Engineer: A phenylalanine on one of the target's helices sits at the centre of this site. The target is a polymerase beta nucleotidyltransferase domain-containing protein from Synergistales, and the binder is a 92-residue minibinder.

Target sequence: MPESRVQKLQTFFMGEENVRLAFLIGSFAAGTARPDSDVDVAVLFGRVPDYMDVLGLRDRLSVLMEREADLVVLNDAGPVIRMQVLKTGIRLRAEQGAYEKFFVRTVNEYDDLKQIRAPIEEAVLRKKIYA

Starting binder: MPIFIARGLKKGLSREEVEEKLKELVREVTGSEELPNAFALAYSPKGEDGSPRVFAQMFPEVQLKSKLSAEELAERMKEFLKENFEEVREVN

The predicted pose of the binder on its target:
């Protein structure tokens, strides 16, 4: 991934007032992008955007990057998607304190999901034994 | 870049000492003095046994400046955590 493209996106997101966090994701983040690859971005907004705001941002990104842009809205994403963004995303913007809150919340929710499943599975086996 | 959950900060260590050690690791792998925001060591509220959990990750963007591959960075982070905490697991 050329650093100049990351810097270009970082500069773009500095001007986006309602964006608390932005991540470059997908093939560009992984360094596997082809010449015709879409640019994928994940965004956490401060105020929940309406549909037109999301489309407008996506369109501006598409113009900036001269390619189709896809946008994942993290405000509505489940913990699995958010965890994947954390594992693979390159930070484009992080408002003071926003990243840490998002990180802790996401890992907590994700790990709680895994822990809930494990005890439920074990309890089913134990119920057979105790009953 | 994997995310780890760690518990049981080893005897005689403080959060600040672990953070400073990790900053040094990042400087070593990138050759840069200016990457203070290259990782997370976030302490979560109590786990099931009442001890705090530490959520840890070396951020993916370190790969842009690192001499190591993503896989090598992940392994160095895992080794680092095991040296400083009693229990370490990767979040799958």
């Amino acid at each position: 991934m050329p650093e100049s493209r990351v810097q270009k996106l970082q500069t773009f997101f500095m001007g986006e007032e309602n964006v608390r966090l932005a991540f470059l994701i997908g093939s560009f983040a992984a360094g596997t992008a082809r010449p015709d690859s879409d640019v994928d971005v994940a965004v956490l907004f401060g105020r929940v955007p309406d549909y037109m705001d999301v489309l407008g941002l996506r369109d501006r990104l598409s113009v900036l990057m001269e390619r189709e842009a896809d946008l994942v809205v993290l405000n509505d994403a489940g913990p699995v998607i958010r965890m994947q963004v954390l594992k693979t995303g390159i930070r484009l913007r992080a408002e003071q304190g926003a990243y840490e809150k998002f990180f802790v919340r996401t890992v907590n929710e994700y790990d709680d999901l895994k822990q809930i499943r494990a005890p439920i599975e074990e309890a089913v086996l134990r119920k057979k034994i105790y009953a | 870049m994997p995310i780890f959950i760690a518990r049981g900060l080893k005897k005689g260590l403080s959060r600040e000492e672990v953070e400073e050690k990790l900053k040094e690791l990042v400087r070593e792998v990138t050759g840069s003095e200016e990457l203070p925001n290259a990782f997370a060591l976030a302490y979560s509220p109590k786990g099931e046994d009442g001890s705090p959990r530490v959520f840890a990750q070396m951020f993916p963007e370190v790969q842009l400046k690192s001499k190591l591959s993503a896989e090598e960075l992940a392994e160095r982070m895992k080794e680092f955590l095991k040296e400083n905490f009693e229990e370490v697991r990767e979040v799958n």

What surrounds that phenylalanine?

Analyst: It is F103, and with the target's M83, L86, V104 and V107 it forms a hydrophobic patch, bordered by polar R91, N108 and D111. Every structure and binding effect here is computed, not measured.

Engineer: Each trial mutates the running best binder. In the first, which way does L41I shift predicted affinity?

Analyst: Downward. Neither side chain keeps contact with the target from this spot in the second strand, so contacts don't explain it. Isoleucine may fit the binder's own fold less well.

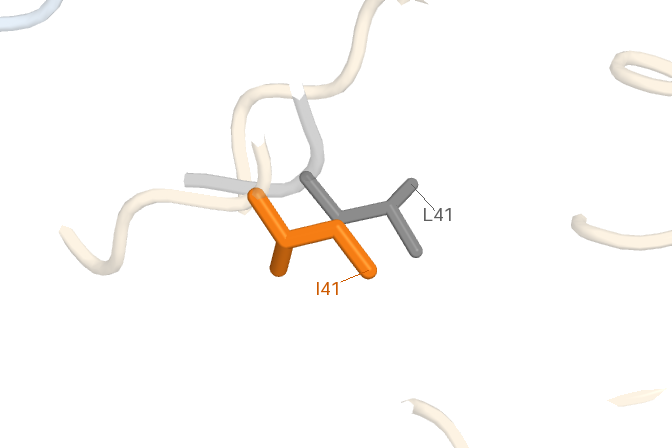
L41I has no target residue near enough to draw; close-ups show old side chains gray, new ones orange and target residues blue. Dashes in these pictures mark polar contacts in a single prediction; only those that persist from model to model count as bonds in the text.

Engineer: Is V91I a gain, a loss or neutral?

Analyst: Neutral, as predicted. This loop residue keeps its backbone hydrogen bond to target K87 and rests against Y110, though it leaves M83. The extra carbon appears to add nothing.

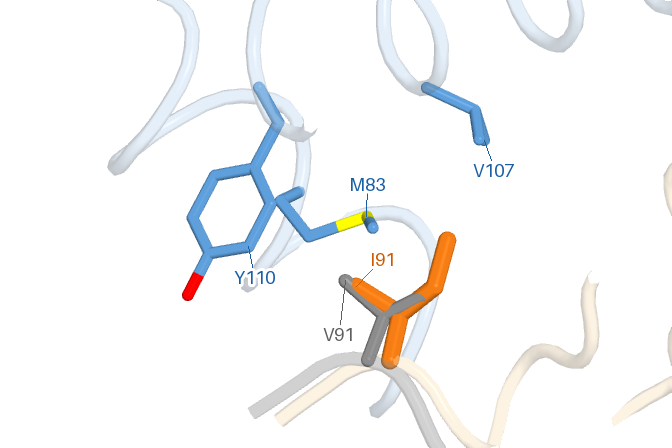
V91I with target M83, V107 and Y110.

Engineer: Does F55L hurt binding?

Analyst: No, it is predicted to help, and joins the running best. In the third strand, phenylalanine lies against target F103, V104, V107 and N108. Leucine keeps the hydrophobic partners and drops polar N108, while binder I5 loses target V107. The smaller side chain may fit the patch more comfortably.

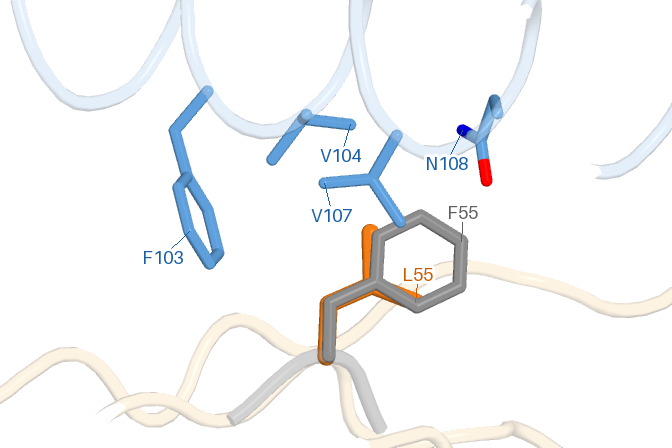
F55L with target F103, V104, V107 and N108.

Engineer: How does N92D compare with the running best?

Analyst: It probably matches it. The binder's last residue bonds to target Y110 through its backbone, which aspartate does just as asparagine did.

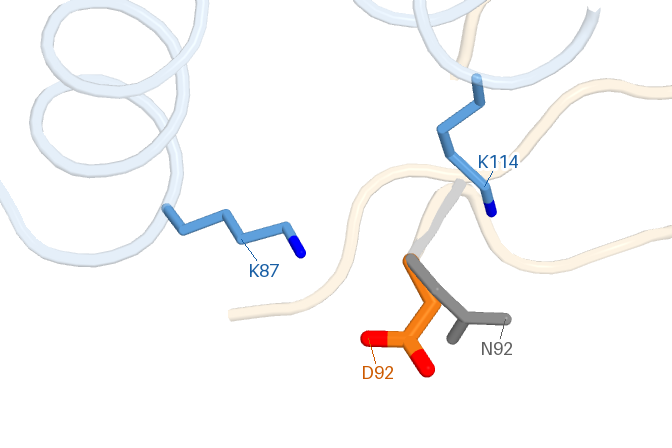
N92D with target K87 and K114.

Engineer: Which way does P60A move affinity?

Analyst: It likely drops. Proline, in the binder's second helix, nestles against target T88 and G89, whereas alanine only grazes I90. Binder E61 also leaves I90, although binder Q57 gains a hydrogen bond to target Y99. The rigid ring may both fill space and position the helix.

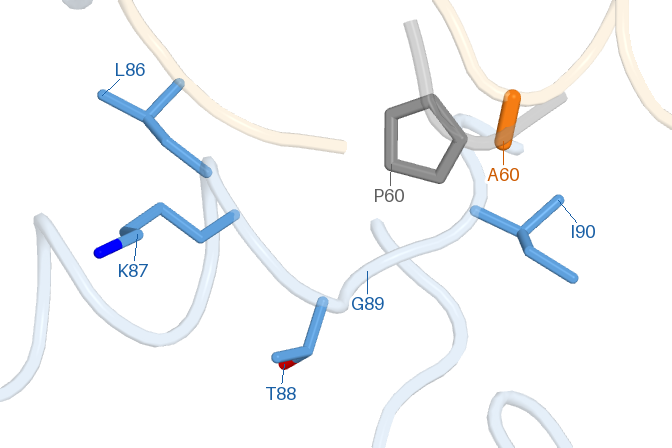
P60A with target L86, K87, T88, G89 and I90.

Engineer: How would you label M1W?

Analyst: A predicted loss. The terminal backbone still bonds to target K87, and tryptophan adds no contact. Elsewhere, binder I5 and Q57 gain contacts, but P60 and E61 come away from target T88, G89 and I90, which may be the cost.

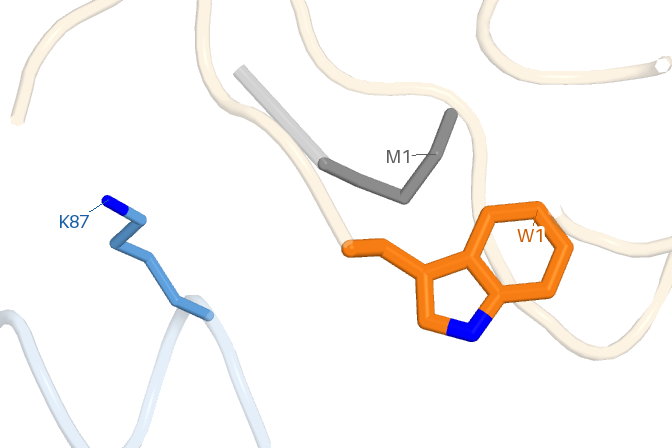
M1W with target K87.

Engineer: Is L64E harmful?

Analyst: Yes, it is expected to hurt binding. Both residues only brush target I90 from the second helix, but binder P60 loses target T88 and G89, and binder E61 its salt bridge to R91. Despite gains at binder I5 and Q57, a charge here may unsettle the helix.

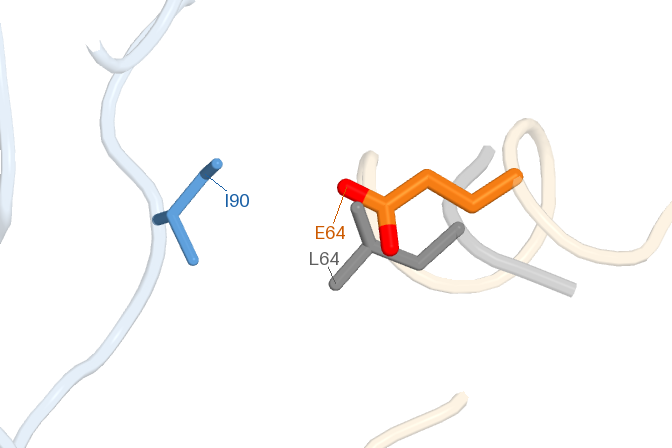
L64E with target I90.

Engineer: How do M1G and R53E together compare with the running best?

Analyst: They probably underperform it by a wide margin. Glycine keeps the backbone bond to target K87. In a binder loop, arginine hydrogen-bonds to target N108 and forms a salt bridge with D111; glutamate does neither and could repel D111. Binder P60 and E61 also lose contacts. I suspect the charge reversal, but it isn't isolated.

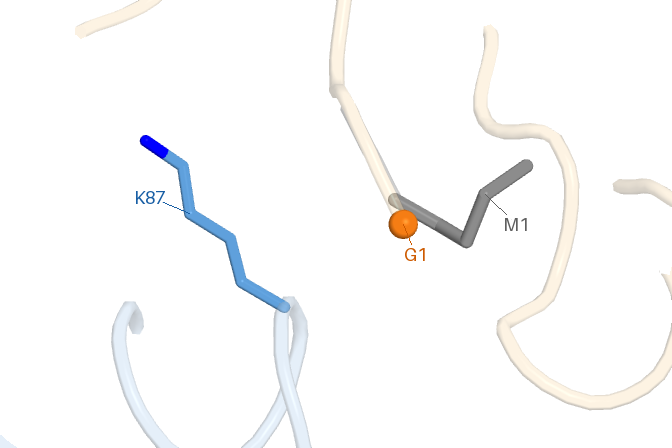
M1G with target K87.

Engineer: Where do N37D and S44K take affinity?

Analyst: Likely in neither direction. In the binder's loops, D37 replaces a backbone hydrogen bond and packing against target R91 with a salt bridge, while K44 loses serine's hydrogen bond to target N108. The binder also settles differently, so gains and losses may cancel.

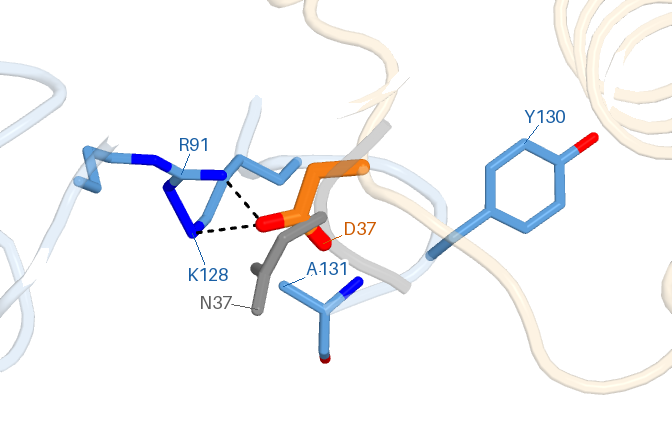
N37D, with the old binder laid onto the new pose, and target R91, K128, Y130 and A131.

Engineer: Gain, loss or neutral for A42S?

Analyst: Predicted neutral. Serine stays against target F103 from the second strand and adds a hydrogen bond to E100. That bond may only repay the cost of taking a hydroxyl out of water.

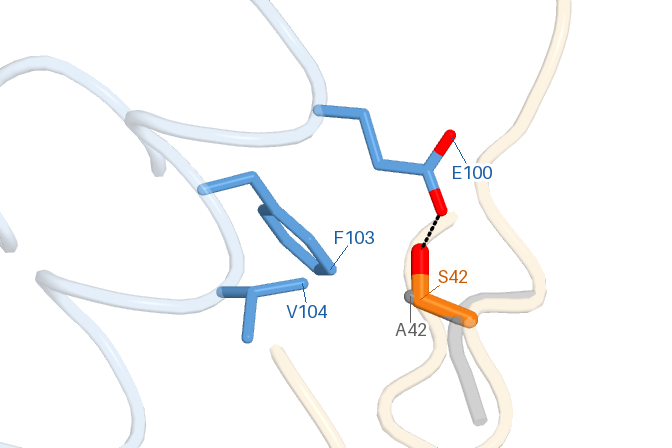
A42S with target E100, F103 and V104.

Engineer: Do R53K and L55N hurt binding?

Analyst: Yes, badly, by prediction. Lysine keeps the bond to target N108 but not the D111 salt bridge. Asparagine loses target V104 and sets a polar amide against F103 and V107, plausibly a poor match. Binder P60 and E61 lose contacts too, and the two mutations' shares can't be separated.

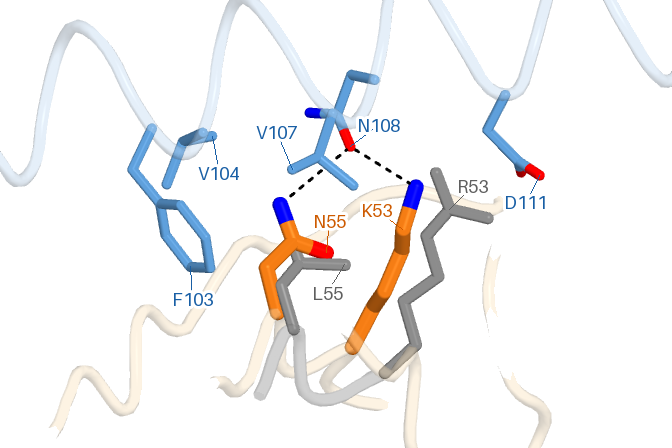
L55N and R53K with target F103, V104, V107, N108 and D111.

Engineer: How do R53E and R89E fare against the running best?

Analyst: They probably fall far below it. Both arginines, the second in the binder's fourth strand, pair with target D111, and neither glutamate holds on to the target. The N108 bond goes, and binder I3 and V91 leave target M83. Repulsion from D111 is a reasonable inference.

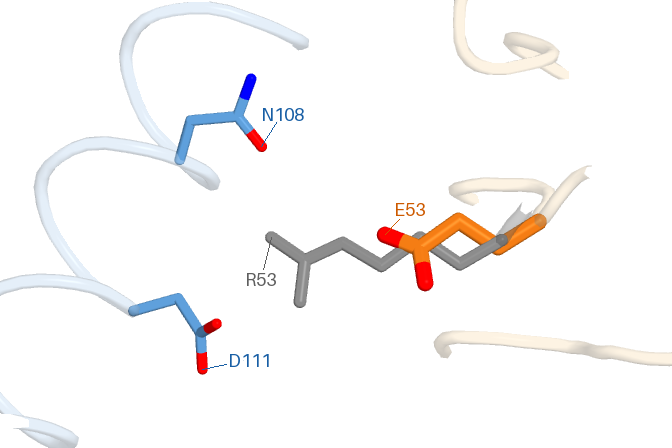
R53E with target N108 and D111.

Engineer: Which direction for A6V with R53K?

Analyst: Upward; affinity likely rises, and both are carried forward. Position 6, in the first strand, stays clear of the target, while lysine keeps target N108 and gives up the D111 salt bridge. Contacts don't explain the gain. Valine may firm up the strand, but neither mutation can be credited alone.

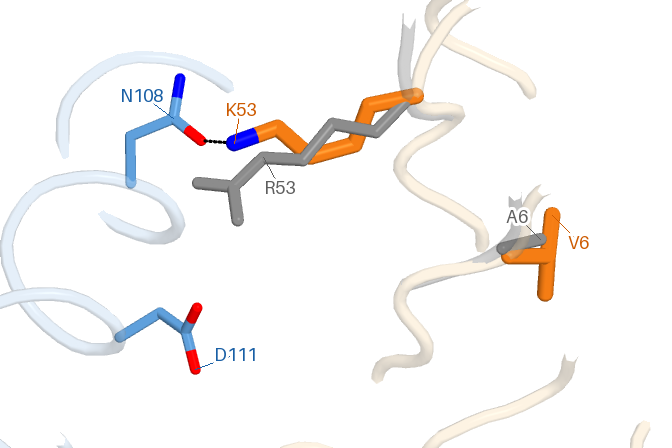
R53K and A6V with target N108 and D111.

Engineer: What label fits V6A with L55F?

Analyst: A large predicted loss. Alanine, like valine, is away from the target. Phenylalanine reaches target N108 again, while binder K53 loses its bond there and P60 leaves target G89. The ring may crowd out lysine, though V6A could contribute.

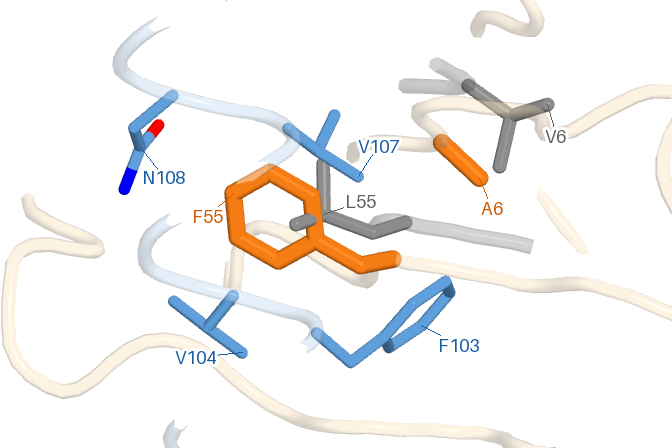
L55F and V6A with target F103, V104, V107 and N108.

Engineer: Does L41I hurt on this running best?

Analyst: Yes, and the predicted loss is now large. Again neither residue engages the target, and binder Q57 even gains a bond to target Y99. The cause may lie within the binder.

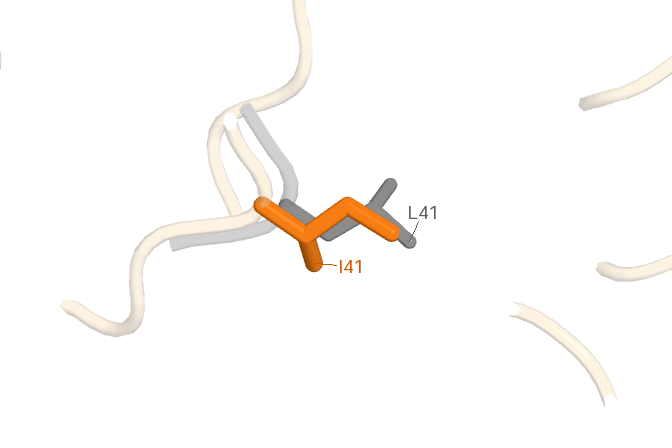
L41I, with no target residue near enough to draw.

Engineer: How does L55A compare?

Analyst: It probably underperforms the running best severely. Alanine retains target F103 but cannot reach V104 or V107, and binder I5 leaves target D111. With phenylalanine apparently too bulky and alanine too small, leucine's size seems to suit the patch.

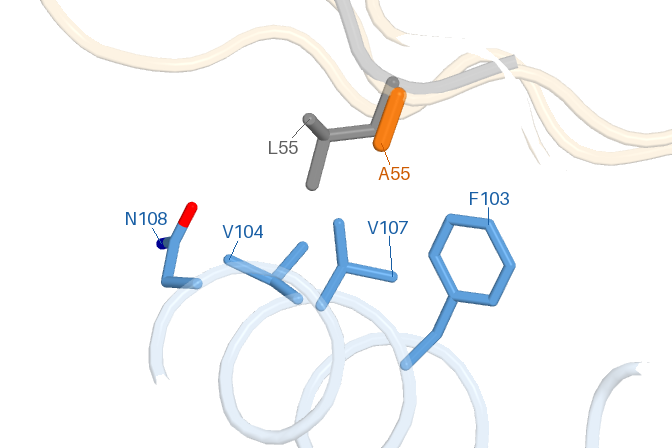
L55A with target F103, V104, V107 and N108.

Engineer: Which way does F59T shift affinity?

Analyst: Likely upward, so it enters the running best. Phenylalanine in this loop leans on target Y99, which threonine only skims, and binder I3 loses target K87. Lost contacts don't explain a gain; a small polar residue may simply suit the loop better.

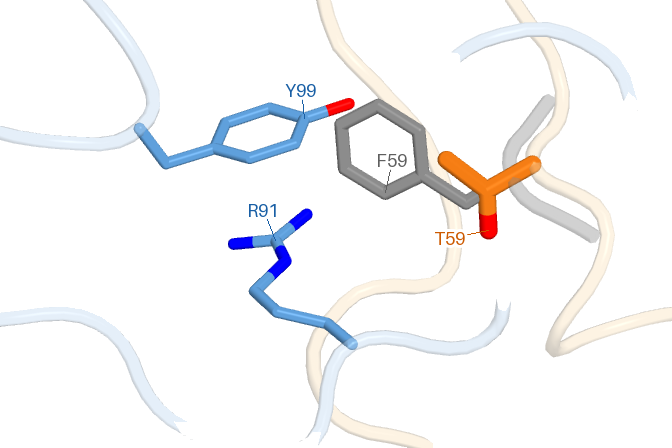
F59T with target R91 and Y99.

Engineer: Is A40V a gain, a loss or neutral?

Analyst: Neutral in the predictions. Valine meets target F103 from the second strand as alanine did. Binder A42 loses F103 while E61 gains packing against target R91, so the added bulk may just redistribute contact.

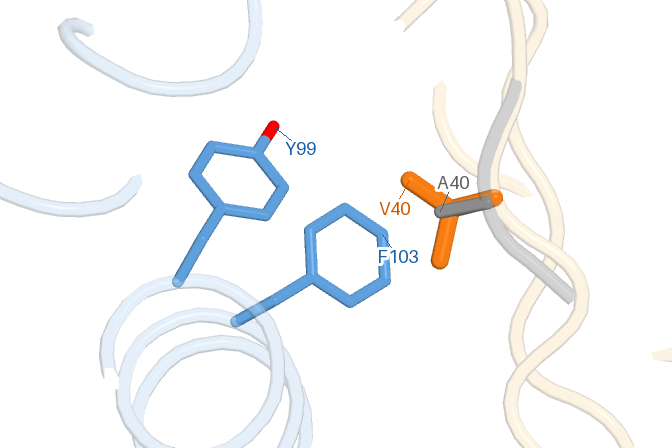
A40V with target Y99 and F103.

Engineer: Does I3V hurt binding?

Analyst: No, predicted binding is essentially unchanged. The shorter loop residue loses target L86 but keeps M83, F103 and V107, which appears to be enough. Isoleucine stays.

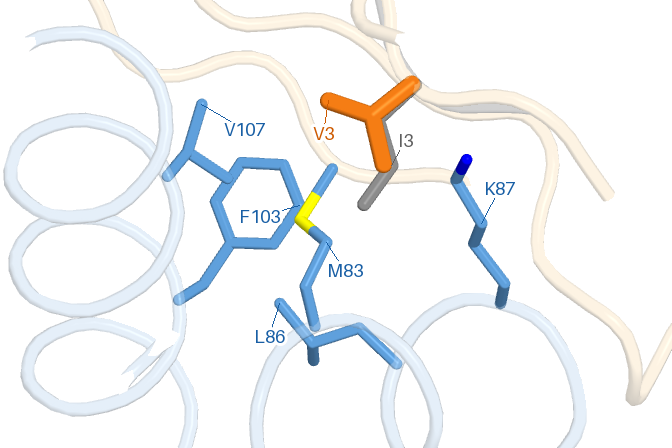
I3V with target M83, L86, K87, F103 and V107.

Engineer: Which design is best overall?

Analyst: The one carrying A6V, R53K, F55L and F59T. It is predicted to bind far better than the start, with a confidently modelled interface.

Final binder: MPIFIVRGLKKGLSREEVEEKLKELVREVTGSEELPNAFALAYSPKGEDGSPKVLAQMTPEVQLKSKLSAEELAERMKEFLKENFEEVREVN

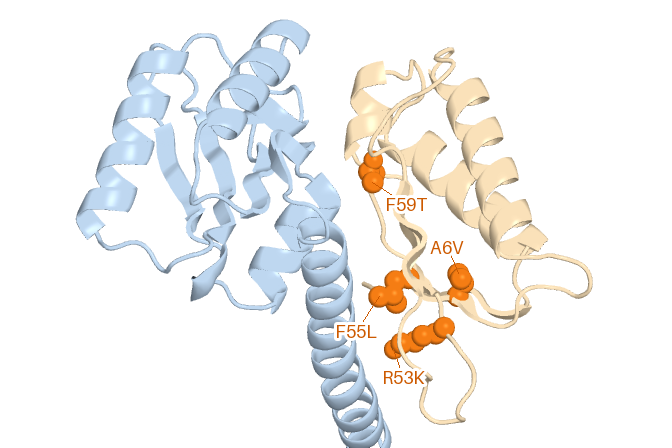
The final complex, with the target pale blue, the binder pale orange and side chains that differ from the start as orange spheres.

Engineer: What does this target want from a binder?

Analyst: The predictions favor a close hydrophobic fit around target F103, supplied by binder I3, A40, A42 and L55. Position 55 does best as leucine, covering target V104 and V107 too, while position 3 tolerates valine, 40 valine and 42 serine.

At the polar edge, they favor positive side chains, with binder K53 bonding to target N108 and R89 pairing with D111. On the other flank, they favor binder P60 against target T88 and G89, leucine at 64 beside I90, and threonine over phenylalanine at 59. Binder M1, V91 and N92 add backbone bonds to target K87 and Y110, and Q57 bonds to the backbone of target L86.

They disfavor designs with acidic residues facing target D111, glutamate at binder position 64, tryptophan at 1, or a tiny, polar or aromatic residue at 55. Positions away from the target also count, with leucine preferred over isoleucine at 41, and an added contact alone does not promise better predicted binding.